# Side-chain edits in a minibinder against a Cannabis sativa protein

The target was the reverse transcriptase zinc-binding domain-containing protein of Cannabis sativa, possibly a single domain of it.

Target sequence: MVNQAVKGNKFKVNKFYNELIEAVRTPYTATVWHKYIVPNHRFMFWQIINENLLTRDHLSRFFPIHSGLCLVCDDAPESHNHLFFECIFTRNLIVFVEKWAGHMHWPKNISELHDRVLLAKANLASKIMNAITAAALYLLWKNRNDCLFNMVCNSVASLSKEIKSVVKARVLGLYCTSQRKKDQYVLRLLNSW

Starting binder sequence: GVVEEIEEYLKKTGFDELLRRVERISKNPNIPEEEKIFRAFQLVQFNLDPDELVDLLEYLREQ

Predicted starting complex, target first:
Amino acid sequence: MVNQAVKGNKFKVNKFYNELIEAVRTPYTATVWHKYIVPNHRFMFWQIINENLLTRDHLSRFFPIHSGLCLVCDDAPESHNHLFFECIFTRNLIVFVEKWAGHMHWPKNISELHDRVLLAKANLASKIMNAITAAALYLLWKNRNDCLFNMVCNSVASLSKEIKSVVKARVLGLYCTSQRKKDQYVLRLLNSW
Amino acid sequence: GVVEEIEEYLKKTGFDELLRRVERISKNPNIPEEEKIFRAFQLVQFNLDPDELVDLLEYLREQ
Repeated sequence: MVNQAVKGNKFKVNKFYNELIEAVRTPYTATVWHKYIVPNHRFMFWQIINENLLTRDHLSRFFPIHSGLCLVCDDAPESHNHLFFECIFTRNLIVFVEKWAGHMHWPKNISELHDRVLLAKANLASKIMNAITAAALYLLWKNRNDCLFNMVCNSVASLSKEIKSVVKARVLGLYCTSQRKKDQYVLRLLNSW
Repeated sequence: GVVEEIEEYLKKTGFDELLRRVERISKNPNIPEEEKIFRAFQLVQFNLDPDELVDLLEYLREQ
């Protein structure tokens, strides 16, 4: 028996489900899924590039929402562009990461992120920078969820340390079995971190 | 509603810890209904892998 009160909501909600299913099934590019990117960061990285995370602006297209504001800074509407590139927390995090990673040329928006990933050189330095970028994006999203569920945001210093730790472990683990000149470059890089 | 459908899926498929987190949201009288929906989706998107998320979404679509 169909309840007339839910017909309009059902159409909108089914559109939401269909769009999100399609987003999850979208094929990945090889550039995004390079071996230096931590495996559980890869799916999130792809979802961010395609703007598929359920930020407040995204979900508000399909459901009423209580607030549209960024959960981290509380000072602007939450969107992918705001959370990952414009938010003062994120900008401060990148300052901390650059102290050990070198100049990142952090993108200004999703479009620039996408272009940098697609146009990234196939050299090792670019791939490692891509792994740092993916880790930062993942941990920014995780921190935003921590703000929501634990009512406490992490510090930029602790997140920068965590980014360094997970990328260092990934890169070192991949290079422990190599006997090439790349290993020396990697070891010098990781020793500077 | 949608939150109850999510809980049914998680119960049926054995995601016990995630179910408990969603239930804490749904049972909290201080959280507005629209915020319960928002928070439930954050939990499942972040904690389910891609195949599990698609399975949930297909389940919800059929309700």

All structures and outcomes described here came from computational prediction and may not reflect real binding.

## 1. Candidate p.Arg39Gln

Arg39, in the binder's third helix, lay against target Leu148 and Phe149. Swapping in glutamine was predicted to leave a weaker binder, so the starting design remained the parent sequence. Gln39 touched the same two residues, and the contacts did not explain the loss.

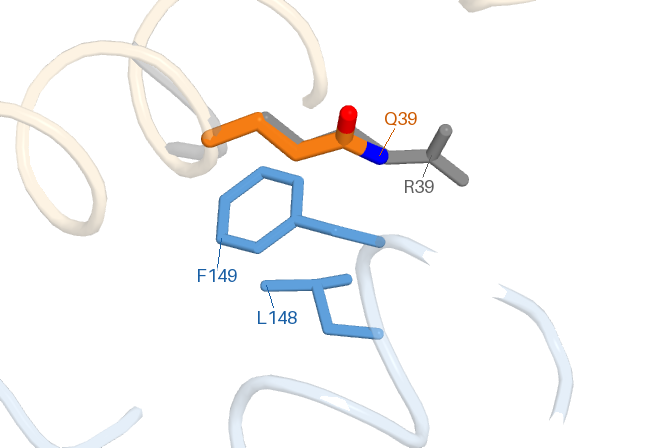
The p.Arg39Gln edit beside target Leu148 and Phe149, with the old side chain in gray, the new one in orange and target residues in blue. Here and below, any dashes link polar atoms that lie close in one sampled model; a bond that most other predictions lack is treated as absent in the text.

## 2. Candidate p.Gln42Val

Binder Gln42, also in helix 3, hydrogen-bonded to the target's Arg144 and Leu54 backbone and touched Leu148 and Phe149. The edit raised the predicted affinity, and this candidate became the parent sequence. Val42 kept only the Leu148 and Phe149 contacts, while binder Glu35 lost touch with target His66. A compact nonpolar side chain may have suited this hydrophobic patch better than an amide, which is costly to strip of water.

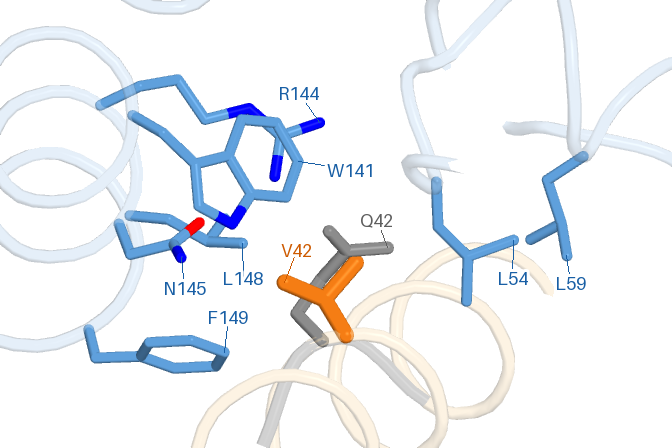
The p.Gln42Val edit among target residues including Leu54, Arg144, Leu148 and Phe149.

## 3. Candidate p.Leu43Val

The next binder residue, Leu43, rested on target Phe149. With valine there, the modelled complex seemed more loosely bound, and the edit was dropped. Val43 still reached Phe149, but its shorter side chain probably covered less of the ring.

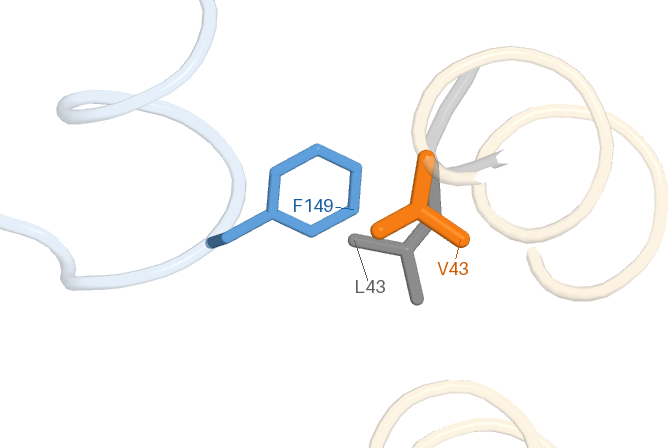
The p.Leu43Val edit beside target Phe149.

## 4. Candidate p.Ile37Thr with p.Phe41Leu

In binder helix 3, Ile37 touched target Phe63, and Phe41 touched Phe16, Tyr17 and Phe63. Swapping in both edits gave a stronger predicted binder, which became the parent sequence. Thr37 stayed on Phe63, while Leu41 retained Phe16 and Phe63 but left Tyr17. Smaller side chains may have fitted this aromatic cluster more easily, although neither edit was tested alone.

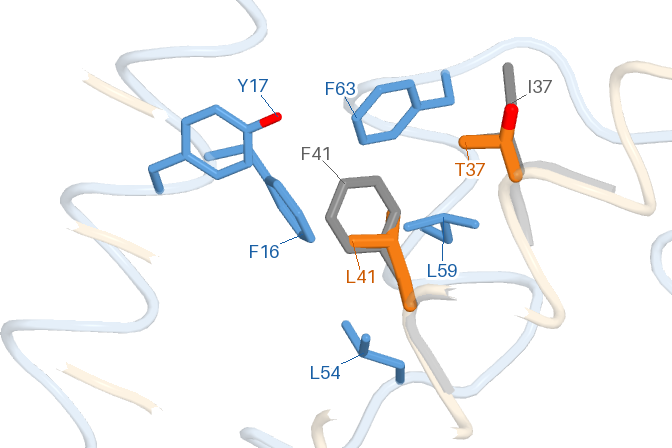
The p.Phe41Leu and p.Ile37Thr edits near target Phe16, Tyr17 and Phe63.

## 5. Candidate p.Lys27Gln

Lys27, in binder helix 2, had no lasting contact with the target. The edit left the computed affinity about unchanged and was not kept. Gln27 was likewise off the interface, where removing a charge apparently mattered little.

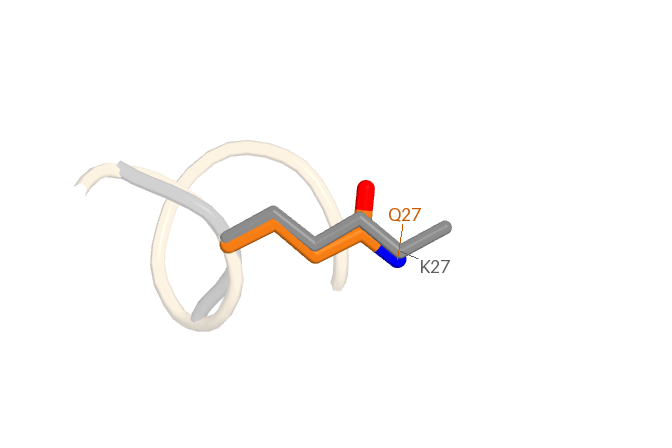
The p.Lys27Gln edit, with no target residue near enough to be drawn.

## 6. Candidate p.Lys11Glu with p.Arg39Gln

Lys11, in binder helix 1, lay off the interface, whereas Arg39 touched target Leu148 and Phe149. With both edits, the predicted complex seemed about as tightly bound, and the parent sequence stood. Glu11 made no stable contact, and Gln39 kept both of arginine's partners. The earlier cost of glutamine was not seen, but both the changed parent sequence and the second edit could have accounted for that.

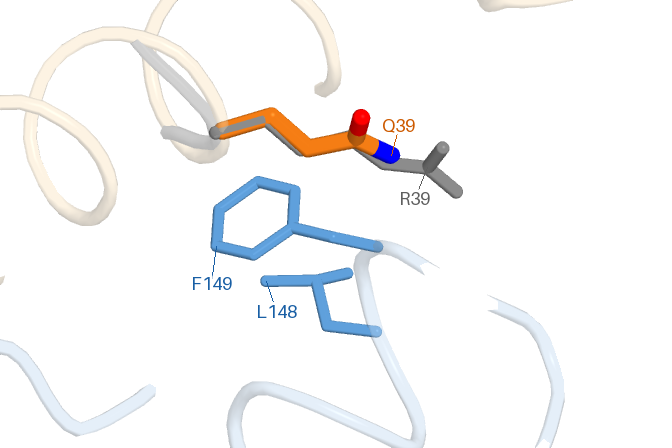
The p.Arg39Gln edit beside target Leu148 and Phe149.

## 7. Candidate p.Val2Ile

Val2, in binder helix 1, touched target Phe63. Swapping in isoleucine was expected to leave a roughly equal binder, and the edit was set aside. Ile2 reached target Val13 as well, but binder Thr37 lost Phe63, so the two changes may have cancelled.

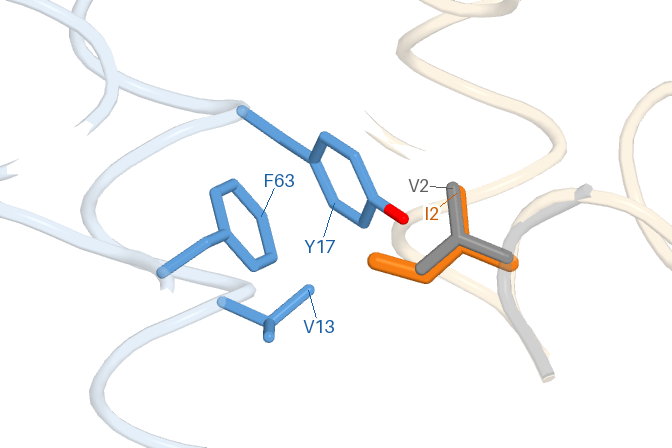
The p.Val2Ile edit near target Val13, Tyr17 and Phe63.

## 8. Candidate p.Glu35Arg

Glu35, in binder helix 3, formed a salt bridge with target Arg56. The edit lowered the predicted affinity sharply and was rejected. The binder could no longer be placed reliably, so new contacts could not be assigned. Reversing the charge probably turned attraction to Arg56 into repulsion.

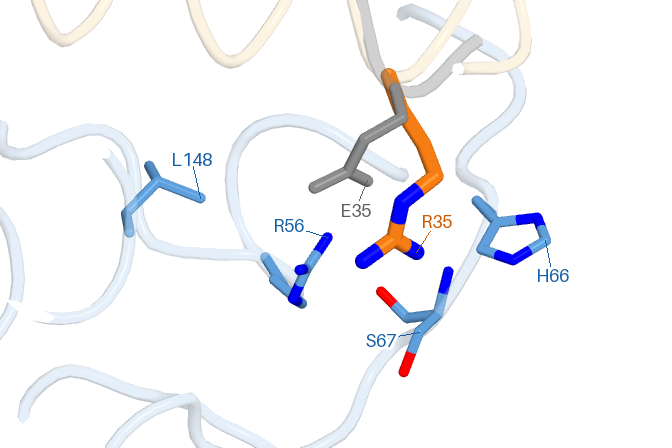
The p.Glu35Arg edit, overlaid on the parent sequence's pose, near target Arg56, His66 and Leu148.

## 9. Candidate p.Phe38Met with p.Arg39Tyr

Binder Phe38 nestled among target Arg56, Leu59, Leu71 and Leu148, and Arg39 lay on Leu148 and Phe149. With these edits, the modelled complex seemed far more loosely bound, and neither was retained. No dependable binding arrangement emerged. Flexible methionine may have filled the pocket less well than a rigid ring, or tyrosine may have crowded its rim; the effects could not be separated.

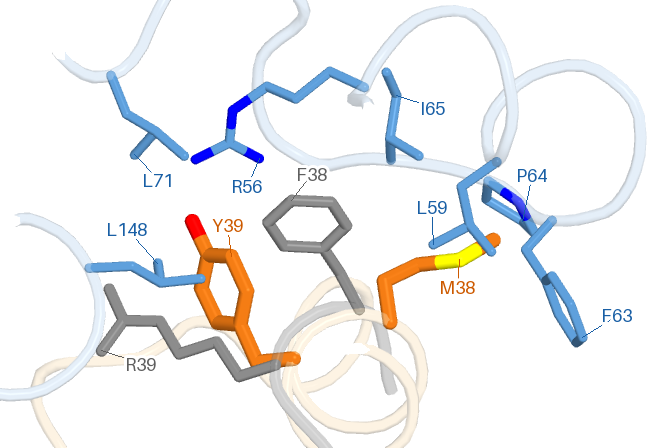
The p.Phe38Met and p.Arg39Tyr edits, overlaid on the parent sequence's pose, near target Arg56, Leu59, Leu71 and Leu148.

## 10. Candidate p.Glu62Asp

Glu62, in binder helix 4, made no persistent target contact. Swapping in aspartate left a binder of similar predicted strength, and the parent sequence was kept. Asp62 preserved the charge and also stayed clear of the target, which probably explained the lack of effect.

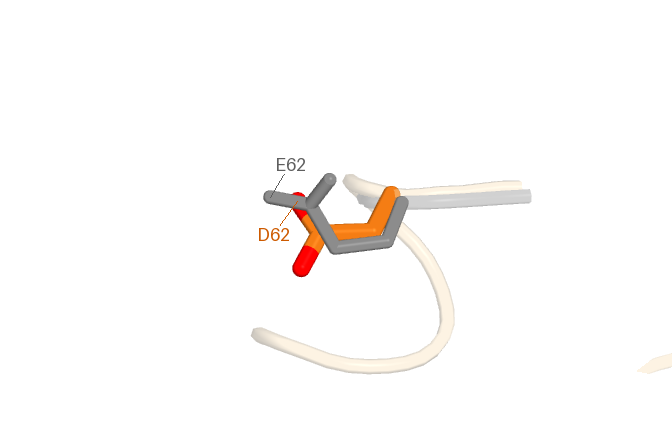
The p.Glu62Asp edit, with no target residue close enough to appear.

## 11. Candidate p.Leu43Phe

Binder Leu43 lay against target Phe149. The edit kept the expected affinity about the same and was not carried forward. The binder's new ring met Phe149, but its Arg39 lost that contact. Together with the valine result, this suggested that the position needed about the reach of leucine and gained nothing from more bulk.

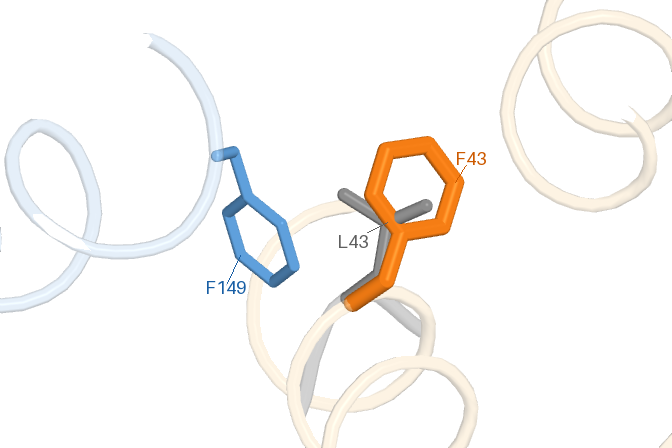
The p.Leu43Phe edit beside target Phe149.

## 12. Candidate p.Pro50Val

Pro50, in binder helix 4, touched the target's Phe43. With valine, the computed complex seemed more loosely bound, and the edit was discarded. Val50 kept that contact and added target Val24, while binder Phe46 gained target Tyr138. These additions did not explain the loss; proline's rigid backbone may have helped to position the helix.

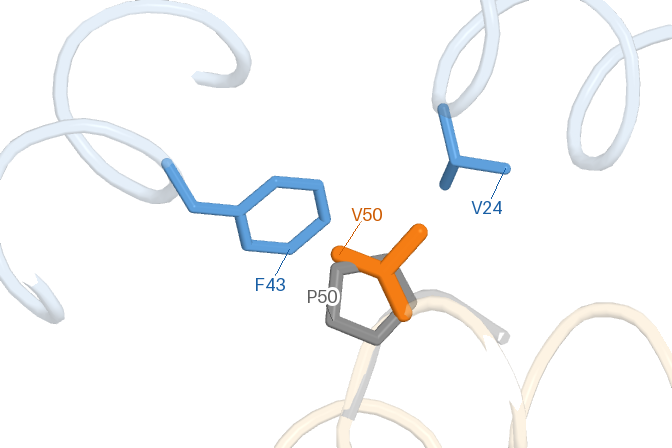
The p.Pro50Val edit beside target Val24 and Phe43.

## 13. Candidate p.Val3Ala with p.Arg39Gln

Val3, in binder helix 1, had no regular target partner, and Arg39 touched target Leu148 and Phe149. Swapping in the pair was predicted to leave about as good a binder, so the parent sequence stayed. Ala3 remained off the interface, Gln39 held both contacts, and binder Phe46 gained target Tyr138. Glutamine again appeared tolerable in this background, though it was never tested there alone.

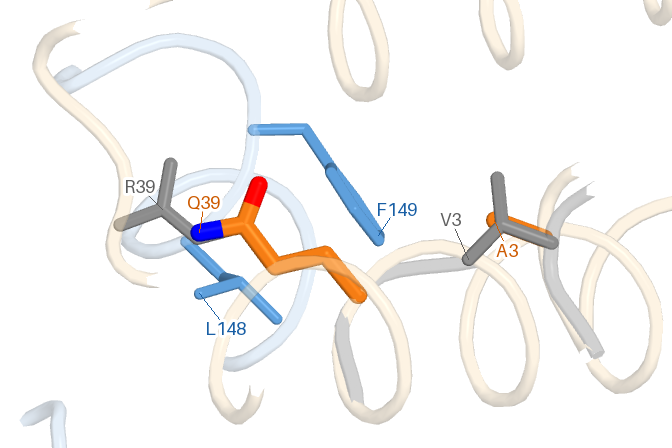
The p.Arg39Gln and p.Val3Ala edits, with target Leu148 and Phe149.

## 14. Candidate p.Gln45Trp with p.Glu58Gln

Gln45, in binder helix 3, hydrogen-bonded to the target backbone at Asn52 and Leu54 and touched Leu53 and Leu54. Glu58, in helix 4, formed a salt bridge with target Arg25. The edits greatly lowered the predicted affinity and were rejected.

Trp45 lay against target Leu20, Val24, Gln47 and Leu54 without the backbone hydrogen bonds, and Gln58 only grazed Ile21 and Arg25. Binder Leu41 lost target Phe16, while Phe46 gained Tyr138. The added hydrophobic contact apparently could not replace the polar anchors, although either edit might have dominated.

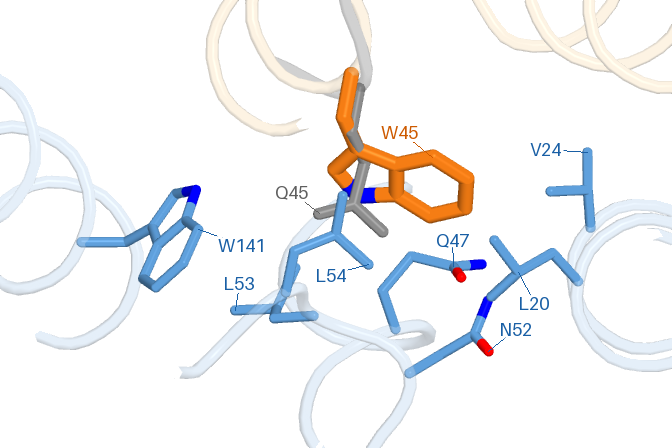
The p.Gln45Trp edit among target residues including Leu20, Val24, Gln47, Asn52 and Leu54.

## 15. Candidate p.Arg39His with p.Leu57Tyr

Binder Arg39 touched target Leu148 and Phe149, and Leu57, in helix 4, sat against Tyr17, Leu20 and Ile21. With both edits, the predicted complex seemed more loosely bound, and the parent sequence was retained.

His39 reached only Leu148, whereas Tyr57 kept all of leucine's partners. Binder Glu34 lost target Pro64 and Ile65, Glu35 gained contact with His66 and a hydrogen bond to its backbone, and Phe46 gained Tyr138. Shorter histidine, bulkier tyrosine or both may have shifted the fit.

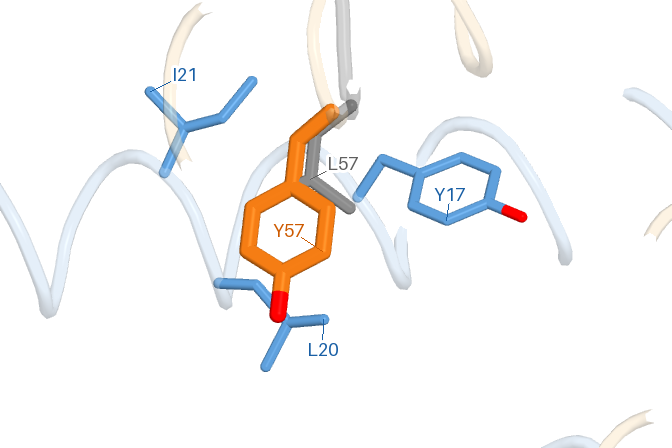
The p.Leu57Tyr edit beside target Tyr17, Leu20 and Ile21.

## The final design and the target's preferences

The best design was candidate 4, carrying p.Ile37Thr, p.Phe41Leu and p.Gln42Val. It was predicted to bind far better than the starting design, with a confidently modelled interface.

Final binder sequence: GVVEEIEEYLKKTGFDELLRRVERISKNPNIPEEEKTFRALVLVQFNLDPDELVDLLEYLREQ

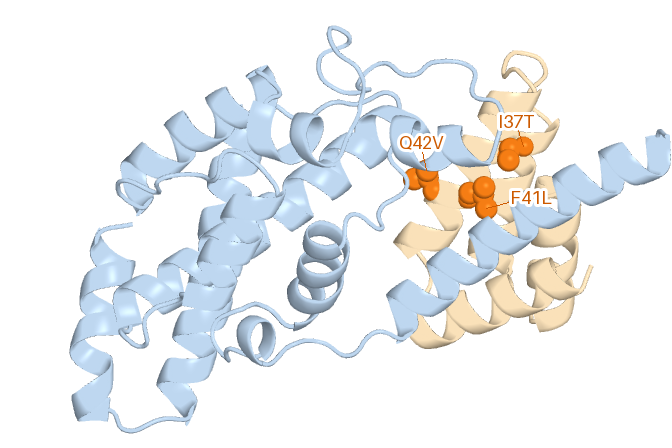
The final complex, with the target in pale blue, the binder in pale orange and side chains that differ from the start as orange spheres.

Binder helices 3 and 4 carried most of the interface. The predictions favored compact side chains at its hydrophobic patches: Val42 against target Leu148 and Phe149, and Thr37 with Leu41 against the aromatic cluster around Phe63. Position 43 needed leucine or phenylalanine to cover target Phe149, and position 50 did better with proline than valine. Nothing tried at position 39 improved on arginine. Binder Phe46, against target Met44, Trp141, Lys142 and Asn145, was never varied.

The predictions also favored an acidic residue at position 35, facing target Arg56. Paired edits argued, less directly, for keeping binder Phe38 in its pocket, Gln45 on the target backbone, Leu57 against target Tyr17, Leu20 and Ile21, and Glu58 opposite Arg25. They argued against reversing the charge at 35, shortening the side chain at 43, or trading polar anchors for bulk, and they showed no benefit from the edits away from the interface.